# An antibody Fv against an insect cytidine deaminase

The starting design was an antibody Fv set against a helical face of cytidine deaminase from Endopterygota, an enzyme that converts cytidine to uridine. All structures and binding changes described here were computed, and none was checked by experiment.

Target sequence, possibly a single domain: MNPLLSHHFHLEKVPLESLDSVSQQSLQQAVKTRENAYNAYSKFKVGASVVTEDDLIFTGCNVENCTYTAICAERTAYVKAISEGHRKFKSVAVVAFQENNLTAPCGTCRQFMAEFGDVIVYIAKPTLEEVFVCRLNDLLPLRFHLD

Starting design: VH: QVQLTESGPGLVAPSQSLSITCTVSGFSLKKYYVHWVRQPPGKGLEWLVVIYSNGQKYYNSALKSRLSISKDNSKSQVFLKMNSLQTDDTAMYYCARDFLMDYWGQGTTLTVSS VL: DIELTQSPATLSVTPGDSVSLSCRASQSVYIFLHWYQQKSHESPRLLIKYAKTLESGIPSRFSGSGSGTDFTLSINSVETEDFGMYFCQQNFDNSATFGGGTKLEIK

The two are predicted to dock like this:
Amino acid sequence: MNPLLSHHFHLEKVPLESLDSVSQQSLQQAVKTRENAYNAYSKFKVGASVVTEDDLIFTGCNVENCTYTAICAERTAYVKAISEGHRKFKSVAVVAFQENNLTAPCGTCRQFMAEFGDVIVYIAKPTLEEVFVCRLNDLLPLRFHLD
Amino acid sequence: QVQLTESGPGLVAPSQSLSITCTVSGFSLKKYYVHWVRQPPGKGLEWLVVIYSNGQKYYNSALKSRLSISKDNSKSQVFLKMNSLQTDDTAMYYCARDFLMDYWGQGTTLTVSS
Amino acid sequence: DIELTQSPATLSVTPGDSVSLSCRASQSVYIFLHWYQQKSHESPRLLIKYAKTLESGIPSRFSGSGSGTDFTLSINSVETEDFGMYFCQQNFDNSATFGGGTKLEIK
């Protein structure tokens, strides 16, 4: 069996209330910070929260500019935490709305977050009716890394 | 078994300070949030303050200047102080557990009277 | 600050009636609206979390609905032990705001 062909992606759907308290709060904060997104060009709002190993929550929303060098919500949250001296993370929550799709982290954000280790990824719409759970490592099989 | 128990002075004169303690058992203050909520006689519930598992604190904006909260994780205790008491601070004071206040103490009565 | 307005202030009913209690938020709280029951001389008890999910041990005659700004607690066939105060509470921001309450009393 070719290992690359046998890779299993595990995306679970869980109710919000089944998560621990910091994860419930992380999703609430992602919904709240999404309201602050600056997305004049795409009109696509994203909110994100990252949880450190010390249970601190850092939030970010996407910020666009006219030269299309935008920063995603996940990287905004990570950079804020890293700027405060944090390097170890437990989870990231990503909240956005698409009618027919889930909004997973983009490839640039997946690679950025992977630099700081594996985390649980929560993906939800702002209604939080369904929370999807996976691991970051499952979103980036055979990822680029340097020793 | 999850349990919260409030203890306080019962009767305090106006202009003095309240100091009350919530003693918890059956869970860790390192993992759970604790709120203080009060209820004046015959009236509704008023949220006062929360201390998060990580020590972050958030206050009712109207009362923030008079409130402080702290905890001792090793003693399983949460402490509330309120300064400059007035007669309208007379109420039942409750502590409650977590993001969704799923467990409450029985409350302790504070009467502010001259 | 987010304000919660509960209506009516008092409901007088006979056991067996079905009732609905309203909670309105001054701005959207999405699903971060919860319901508590307080019987006479008792501490509040969590009934419904996240607008419509029953807390463990709560009878199925209780149900919640709504999202955003308009929320309803429904009791199908009120029983004598259901009389008391009902409070909605939001935790969408860093605070926890309660509504003014609805008193459910025997007619």
């Amino acid at each position: 069996m070719n290992p690359l062909l046998s890779h299993h992606f595990h995306l679970e759907k869980v109710p919000l209330e089944s998560l621990d308290s910091v994860s419930q709060q992380s999703l609430q904060q992602a919904v709240k910070t999404r309201e602050n997104a600056y997305n004049a060009y795409s009109k696509f709002k994203v909110g994100a929260s990252v949880v450190t190993e010390d249970d601190l929550i850092f939030t970010g929303c996407n910020v666009e500019n006219c030269t299309y060098t935008a920063i995603c919500a996940e990287r905004t949250a990570y950079v804020k935490a890293i700027s405060e001296g944090h390097r170890k993370f437990k989870s990231v929550a990503v909240v956005a709305f698409q009618e027919n799709n889930l909004t997973a982290p983009c490839g640039t954000c997946r690679q950025f977050m992977a630099e700081f280790g594996d985390v649980i990824v929560y993906i939800a719409k702002p209604t939080l009716e369904e929370v999807f759970v996976c691991r970051l490592n499952d979103l980036l099989p055979l990822r680029f890394h340097l020793d | 078994q999850v349990q919260l128990t409030e203890s306080g002075p019962g009767l305090v004169a106006p202009s003095q300070s309240l100091s009350i303690t919530c003693t918890v058992s059956g869970f860790s203050l390192k993992k759970y949030y604790v709120h203080w909520v009060r209820q004046p006689p015959g009236k509704g519930l008023e949220w006062l303050v929360v201390i998060y598992s990580n020590g972050q604190k958030y206050y009712n904006s109207a009362l923030k200047s008079r409130l402080s909260i702290s905890k001792d994780n090793s003693k399983s205790q949460v402490f509330l102080k309120m300064n400059s008491l007035q007669t309208d601070d007379t109420a039942m004071y409750y502590c409650a557990r977590d993001f969704l206040m799923d467990y409450w103490g029985q409350g302790t009565t504070l009467t502010v009277s001259s | 600050d987010i304000e919660l307005t509960q209506s009516p202030a008092t409901l007088s009913v006979t056991p067996g009636d079905s009732v609905s209690l309203s909670c309105r938020a001054s701005q959207s709280v999405y699903i971060f609206l919860h319901w508590y029951q307080q019987k006479s001389h008792e501490s509040p008890r969590l009934l419904i979390k996240y607008a419509k999910t029953l807390e463990s041990g709560i009878p199925s005659r209780f149900s919640g609905s709504g999202s955003g700004t308009d929320f309803t607690l429904s009791i199908n066939s009120v029983e004598t032990e259901d009389f008391g105060m009902y409070f909605c509470q939001q935790n969408f921001d860093n605070s926890a705001t309660f509504g003014g309450g609805t008193k459910l009393e025997i007619k």

The prefixes H: and L: mark the binder's heavy and light chains, and residues without a prefix belong to the target. Numbering runs sequentially along each chain and follows no antibody scheme.

At the centre of the interface, H:F99 lay against Q24, Q25 and Q28. H:Y33 and H:Y52 hydrogen-bonded to Q25, H:D98 to S21, and H:N54 to the backbone of D55. In the light chain, CDR-L1 covered V31, E35 and the P126–L128 loop, CDR-L2 met L16, E17 and Q24, and CDR-L3 hydrogen-bonded to Q28 and Q29. Each variant was made from, and compared with, the best design up to that point, called the parent.

1. The pair H:Q56F and L:K49N was flagged as probably binding far more loosely than the parent. H:Q56 had only grazed L56, while the framework residue L:K49 had rested against E17. The variant could not be placed reliably on the target, so its contacts were unknown. Removing a long, positive side chain beside a glutamate may have been costly, but the new phenylalanine could also have been responsible. Neither substitution was kept.

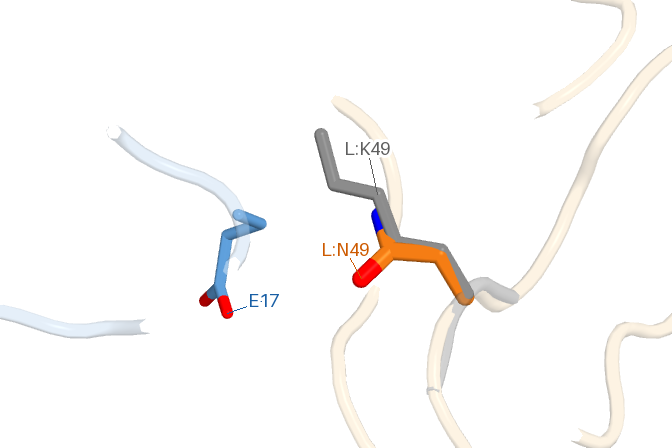
L:K49N beside target E17, with the variant laid onto the parent's pose; in the close-ups the old side chain is gray, the new one orange and target residues blue. Throughout, dashed lines are the polar contacts of just the one model drawn; the text counts only contacts that most of the models share.

2. In the L:D93M variant, predicted recognition of the target was far poorer than in the parent. L:D93, in CDR-L3, had hydrogen-bonded to Q28 through its backbone, and the variant had no dependable pose. Methionine has the same backbone groups, so that contact does not explain the result. The aspartate may have supported the loop's shape or complemented the nearby positive K32, and it was retained.

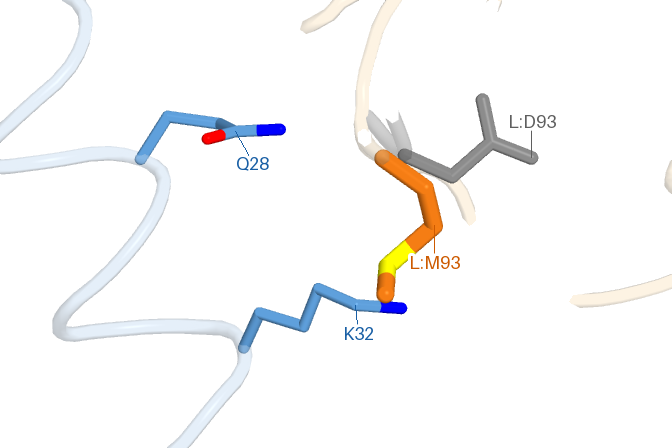
L:D93M near target Q28 and K32, with the variant superimposed on the parent's pose.

3. When it came to L:T53H with L:D93Y, modelled binding got much worse. L:T53, in CDR-L2, had sat against E17, and L:D93 had made its backbone bond to Q28. Both small residues became rings, and no convincing complex emerged. Losing the aspartate might have been enough, as in variant 2, so the histidine could not be judged separately. The parent stood.

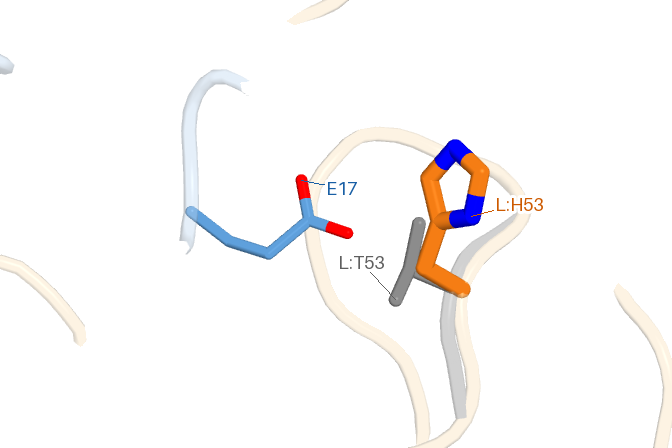
L:T53H next to target E17, with the variant overlaid on the parent's pose.

4. As a result of L:K49H, L:T53K and L:D93Q, much of the predicted affinity was lost. The first two altered residues touching E17, and the third altered the position bonded to Q28. The binding mode became uncertain. A lysine near E17 might seem attractive, but it came with the loss of the neighbouring lysine and of the aspartate's charge. Their effects could not be separated, and all were discarded.

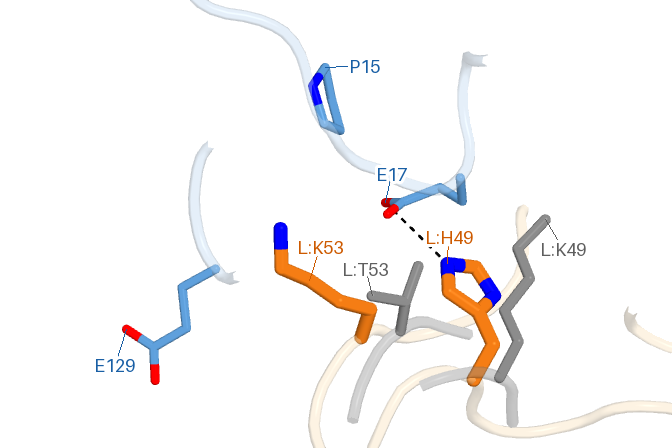
L:T53K and L:K49H with target P15, E17 and E129.

5. H:L100Y with L:Y30N was predicted to weaken binding greatly. H:L100, in CDR-H3, had scarcely reached Q24, whereas L:Y30, in CDR-L1, had lain on V31 and P126 and hydrogen-bonded to E35. No trustworthy pose was found. Asparagine lacks tyrosine's reach and broad nonpolar face, which suggests one cause, and crowding by the larger residue in CDR-H3 could be another. The parent was unchanged.

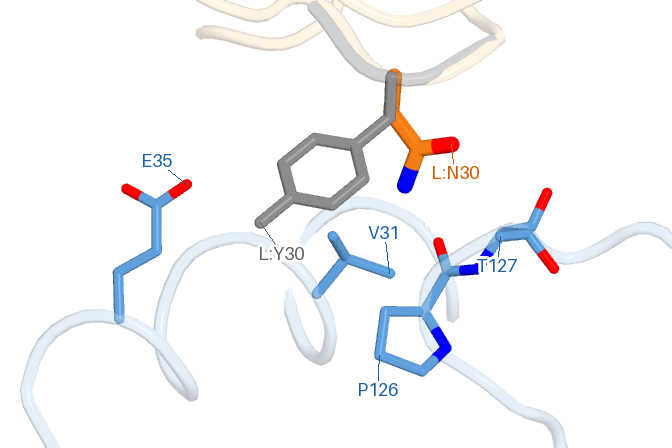
L:Y30N among target V31, E35, P126 and T127, with the variant laid onto the parent's pose.

6. L:I31R stood out as probably binding far more tightly than the parent. The isoleucine, in CDR-L1, had leaned on T127 and L128. Arginine preserved that packing and added a salt bridge with E17 and a hydrogen bond to the L128 backbone. A long side chain with a positive, hydrogen-donating tip appeared to suit this site, where an accessible backbone lies near the acidic E17 and E129. This variant became the parent.

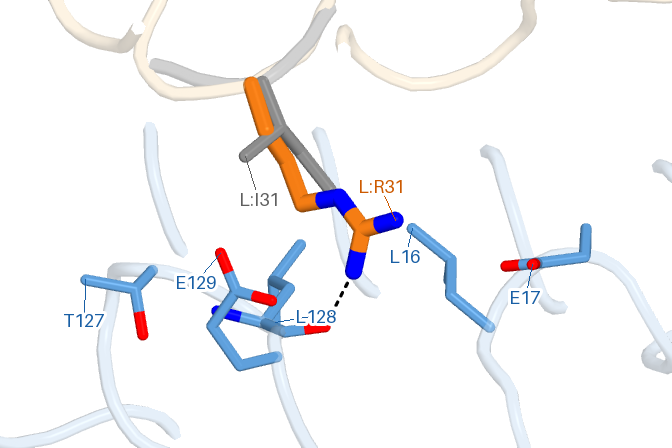
L:I31R with target L16, E17, T127, L128 and E129.

7. In the H:Y33F variant, computed recognition was about equal to that of the parent. The CDR-H1 tyrosine had pressed against S21 and Q25 and hydrogen-bonded to Q25. Phenylalanine lost the bond but kept the packing. The hydroxyl therefore seemed dispensable, perhaps because bonding to Q25 offered little more than bonding to water. With no clear gain, the substitution was not adopted at this step.

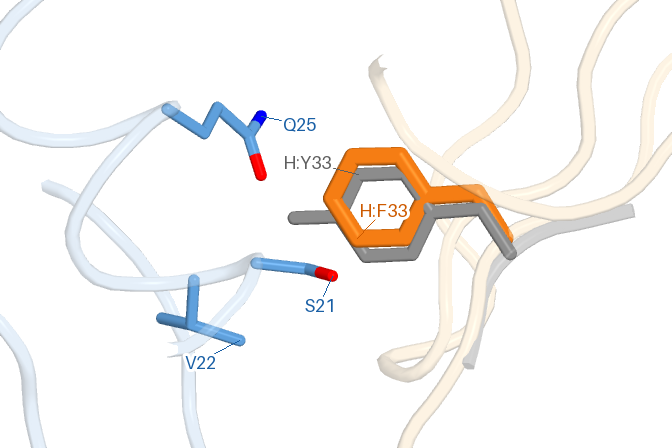
H:Y33F with target S21, V22 and Q25.

8. For H:Y52K, L:F32R and L:Y50G together, predicted binding got far worse. H:Y52 had rested on Q25, L:F32 on Q28 and L128, and L:Y50 on L16, E17 and Q24, with a hydrogen bond to Q24. The variant found no well-defined position on the target. Flexible charged chains and a glycine probably could not replace the flat aromatic surfaces, though no single loss could be blamed. The parent kept its rings.

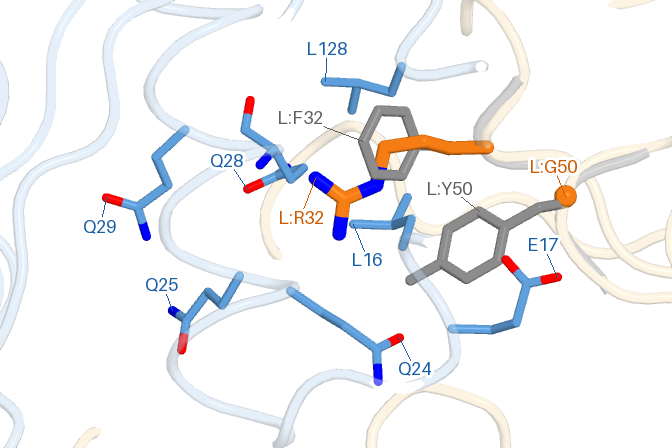
L:F32R and L:Y50G, overlaid on the parent's pose, with target L16, E17, Q24, Q25, Q28, Q29 and L128.

9. With H:K31E, L:K52I and L:D93L, a large share of the expected affinity was lost. In the parent, H:K31 had no persistent target contact, L:K52 formed a salt bridge with E129, and L:D93 only brushed Q28 and K32. The variant's pose was unresolved. Isoleucine could not have maintained the salt bridge, and the aspartate had again been removed, so there was more than one plausible cause. None of the substitutions was carried forward.

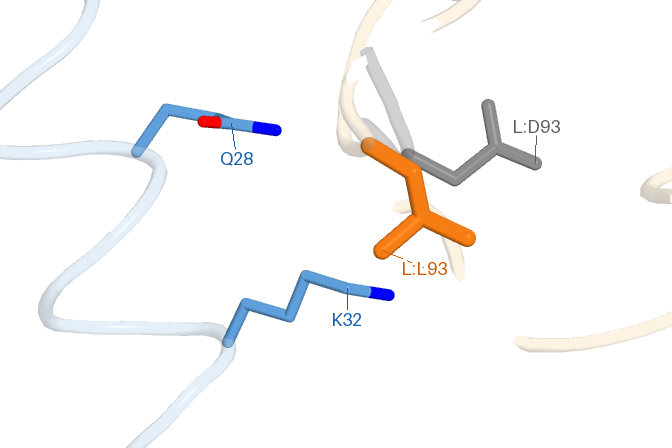
L:D93L near target Q28 and K32, with the variant superimposed on the parent's pose.

10. The combination of H:Y52F, L:F32I and L:T53S weakened predicted binding. H:F52 still lay on Q25. L:S53 kept the hydrogen bond that threonine made to E17 in this parent, but lost the packing there. L:I32 touched Q28 but no longer reached L128, as the phenylalanine had. Although L:R31 gained contact with E129, the smaller light-chain residues probably left the interface less well filled. The parent was retained.

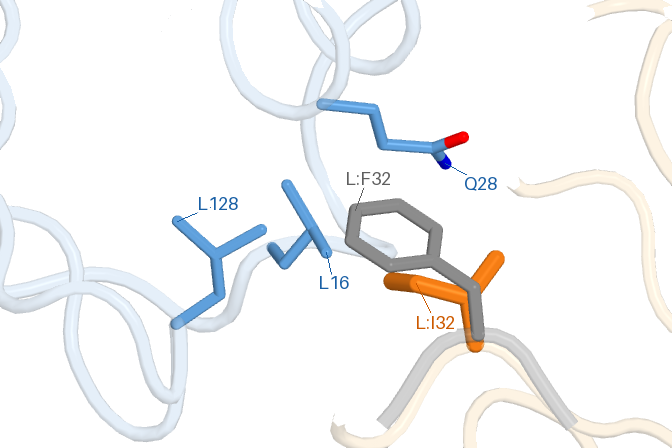
L:F32I with target L16, Q28 and L128.

11. L:Y50N was marked as probably a far looser binder than the parent. The CDR-L2 tyrosine had spanned L16, E17 and Q24 and hydrogen-bonded to Q24, and without it no reliable complex was obtained. This isolated a position also changed in variant 8. Asparagine can form hydrogen bonds, but like glycine it lacks the ring and its reach, which were probably what the site required. L:Y50 stayed.

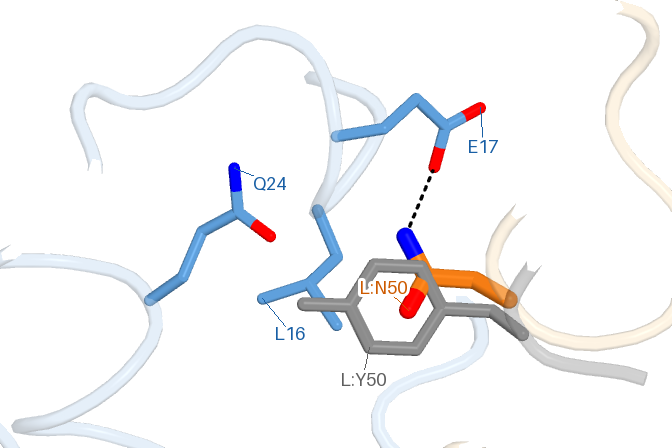
L:Y50N with target L16, E17 and Q24.

12. In the variant carrying H:Y33S, H:N54Y and L:N91D, modelled recognition was much poorer than in the parent. H:Y33 had covered S21 and Q25, H:N54 had bonded to the D55 backbone, and the backbone of L:N91 had bonded to Q28. The new arrangement could not be established. Serine removed the ring that variant 7 had preserved, tyrosine added bulk beside D55, and aspartate brought a charge close to the interface. Any of these might have interfered, and the set was dropped.

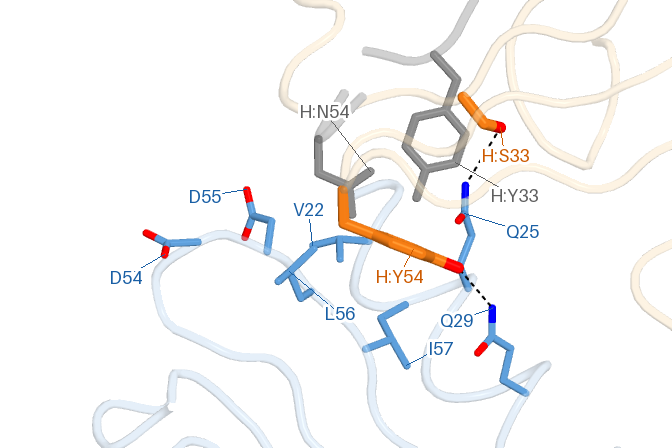
H:N54Y and H:Y33S with target V22, Q25, Q29, D54, D55, L56 and I57.

13. When it came to H:Y33F, H:N54S and L:T53V, predicted binding got better. H:F33 again kept its packing on S21 and Q25 without the hydrogen bond. H:S54 gave up the bond to the D55 backbone but touched both D55 and L56, and neighbouring H:S53 gained a hydrogen bond to D55. L:V53, similar in shape to threonine, stayed against E17 without bonding to it. The L:R31 salt bridge to E17 and the L:N91 backbone bond to Q28 also disappeared, so the contacts explained the gain only in part. Since H:Y33F alone had been neutral, the benefit probably involved one or both of the other substitutions. All three passed into the new parent.

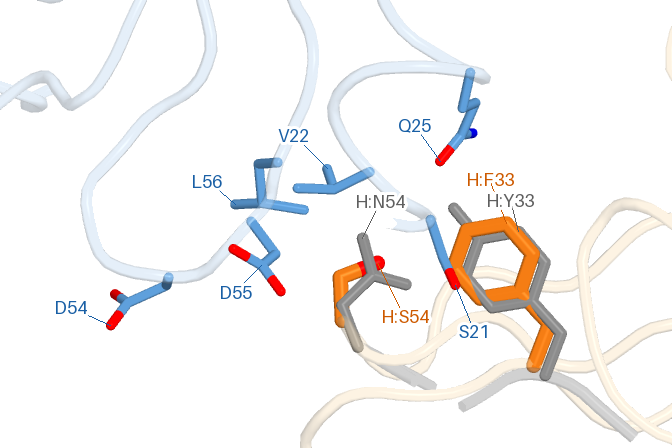
H:Y33F and H:N54S with target S21, V22, Q25, D54, D55 and L56.

14. As a result of H:D98A and L:R31E, computed affinity fell sharply. H:D98, in CDR-H3, had hydrogen-bonded to S21, while L:R31 had lain along T127 and L128 and bonded to the L128 backbone. No credible pose remained. Alanine has no side-chain group to bond with S21, and glutamate would be expected to repel E17 and E129. Either could have contributed, and both were rejected.

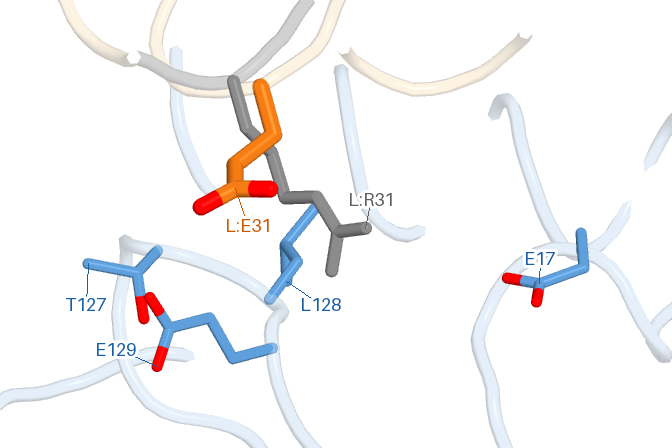
L:R31E with target E17, T127, L128 and E129.

15. H:S53T with H:L100V improved predicted binding. In CDR-H2, threonine kept the serine's hydrogen bond to D55 and added packing against it, plausibly through its extra methyl group. H:V100, like the leucine before it, hardly met Q24. Elsewhere, the H:K31 backbone gained a hydrogen bond to S21. The threonine offered the more visible explanation, but an indirect effect of valine on CDR-H3 could not be excluded. Both entered the parent.

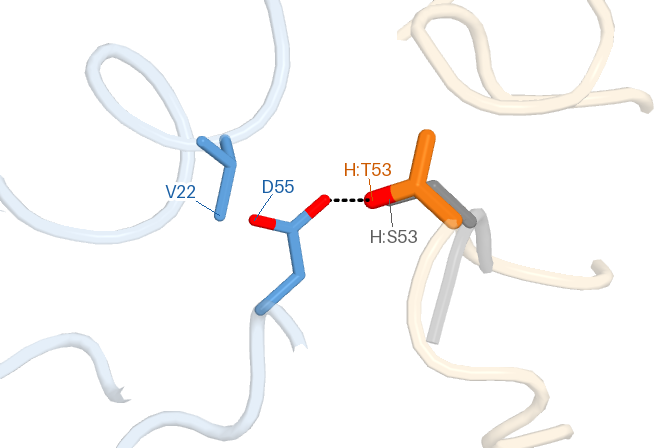
H:S53T with target V22 and D55.

16. L:R31K was rated as probably indistinguishable from the parent in binding. Lysine reproduced both the arginine's packing on L128 and its hydrogen bond to that residue's backbone. This suggested that the site favored a long, positive hydrogen-bond donor, with no special need for arginine's guanidinium group. The parent kept L:R31.

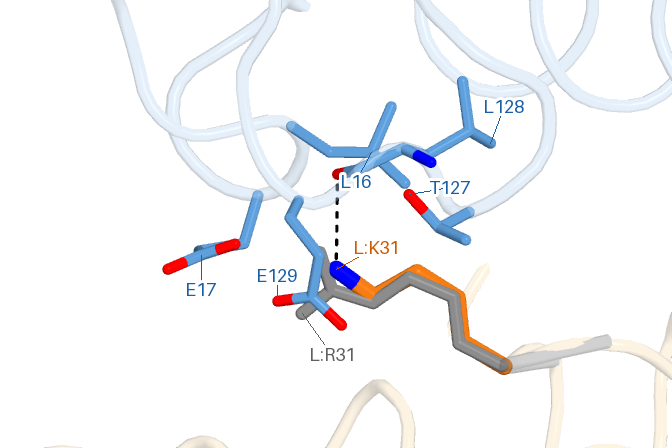
L:R31K with target L16, E17, T127, L128 and E129.

The best design overall was variant 15, which carried H:Y33F, H:S53T, H:N54S, H:L100V, L:I31R and L:T53V. It was predicted to bind far better than the starting design, and its interface was modelled with confidence.

Final design: VH: QVQLTESGPGLVAPSQSLSITCTVSGFSLKKYFVHWVRQPPGKGLEWLVVIYTSGQKYYNSALKSRLSISKDNSKSQVFLKMNSLQTDDTAMYYCARDFVMDYWGQGTTLTVSS VL: DIELTQSPATLSVTPGDSVSLSCRASQSVYRFLHWYQQKSHESPRLLIKYAKVLESGIPSRFSGSGSGTDFTLSINSVETEDFGMYFCQQNFDNSATFGGGTKLEIK

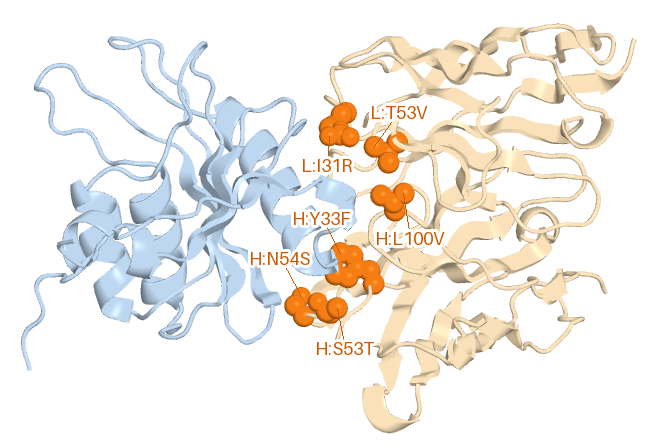
The whole final complex, with the target pale blue, the binder pale orange and the side chains that differ from the start as orange spheres.

For this target, the predictions favored aromatic cover over the glutamine-rich helix and its flanks. The evidence was most direct for tyrosine at L:50, against L16, E17 and Q24. L:Y30, L:F32 and H:Y52 were changed only in combinations, all unfavorable, and H:F99 and L:F92 packed in the final interface but were never varied. At H:33, either phenylalanine or tyrosine served.

Around this core, the clearest predicted gain came from a long, positive side chain at L:31, arginine or lysine, reaching the L128 backbone. Small hydroxyl-bearing residues at H:53 and H:54 beside D55, and valine at L:53 and H:100, belonged to favorable combinations, although their separate contributions were unknown. The predictions also favored keeping L:D93, despite its sparse contacts, and more tentatively L:K49 near E17, L:K52 near E129 and H:D98 at S21. They argued against replacing the interface rings with small or flexible residues, removing the CDR-L3 aspartate, or turning negative charge toward E17 and E129.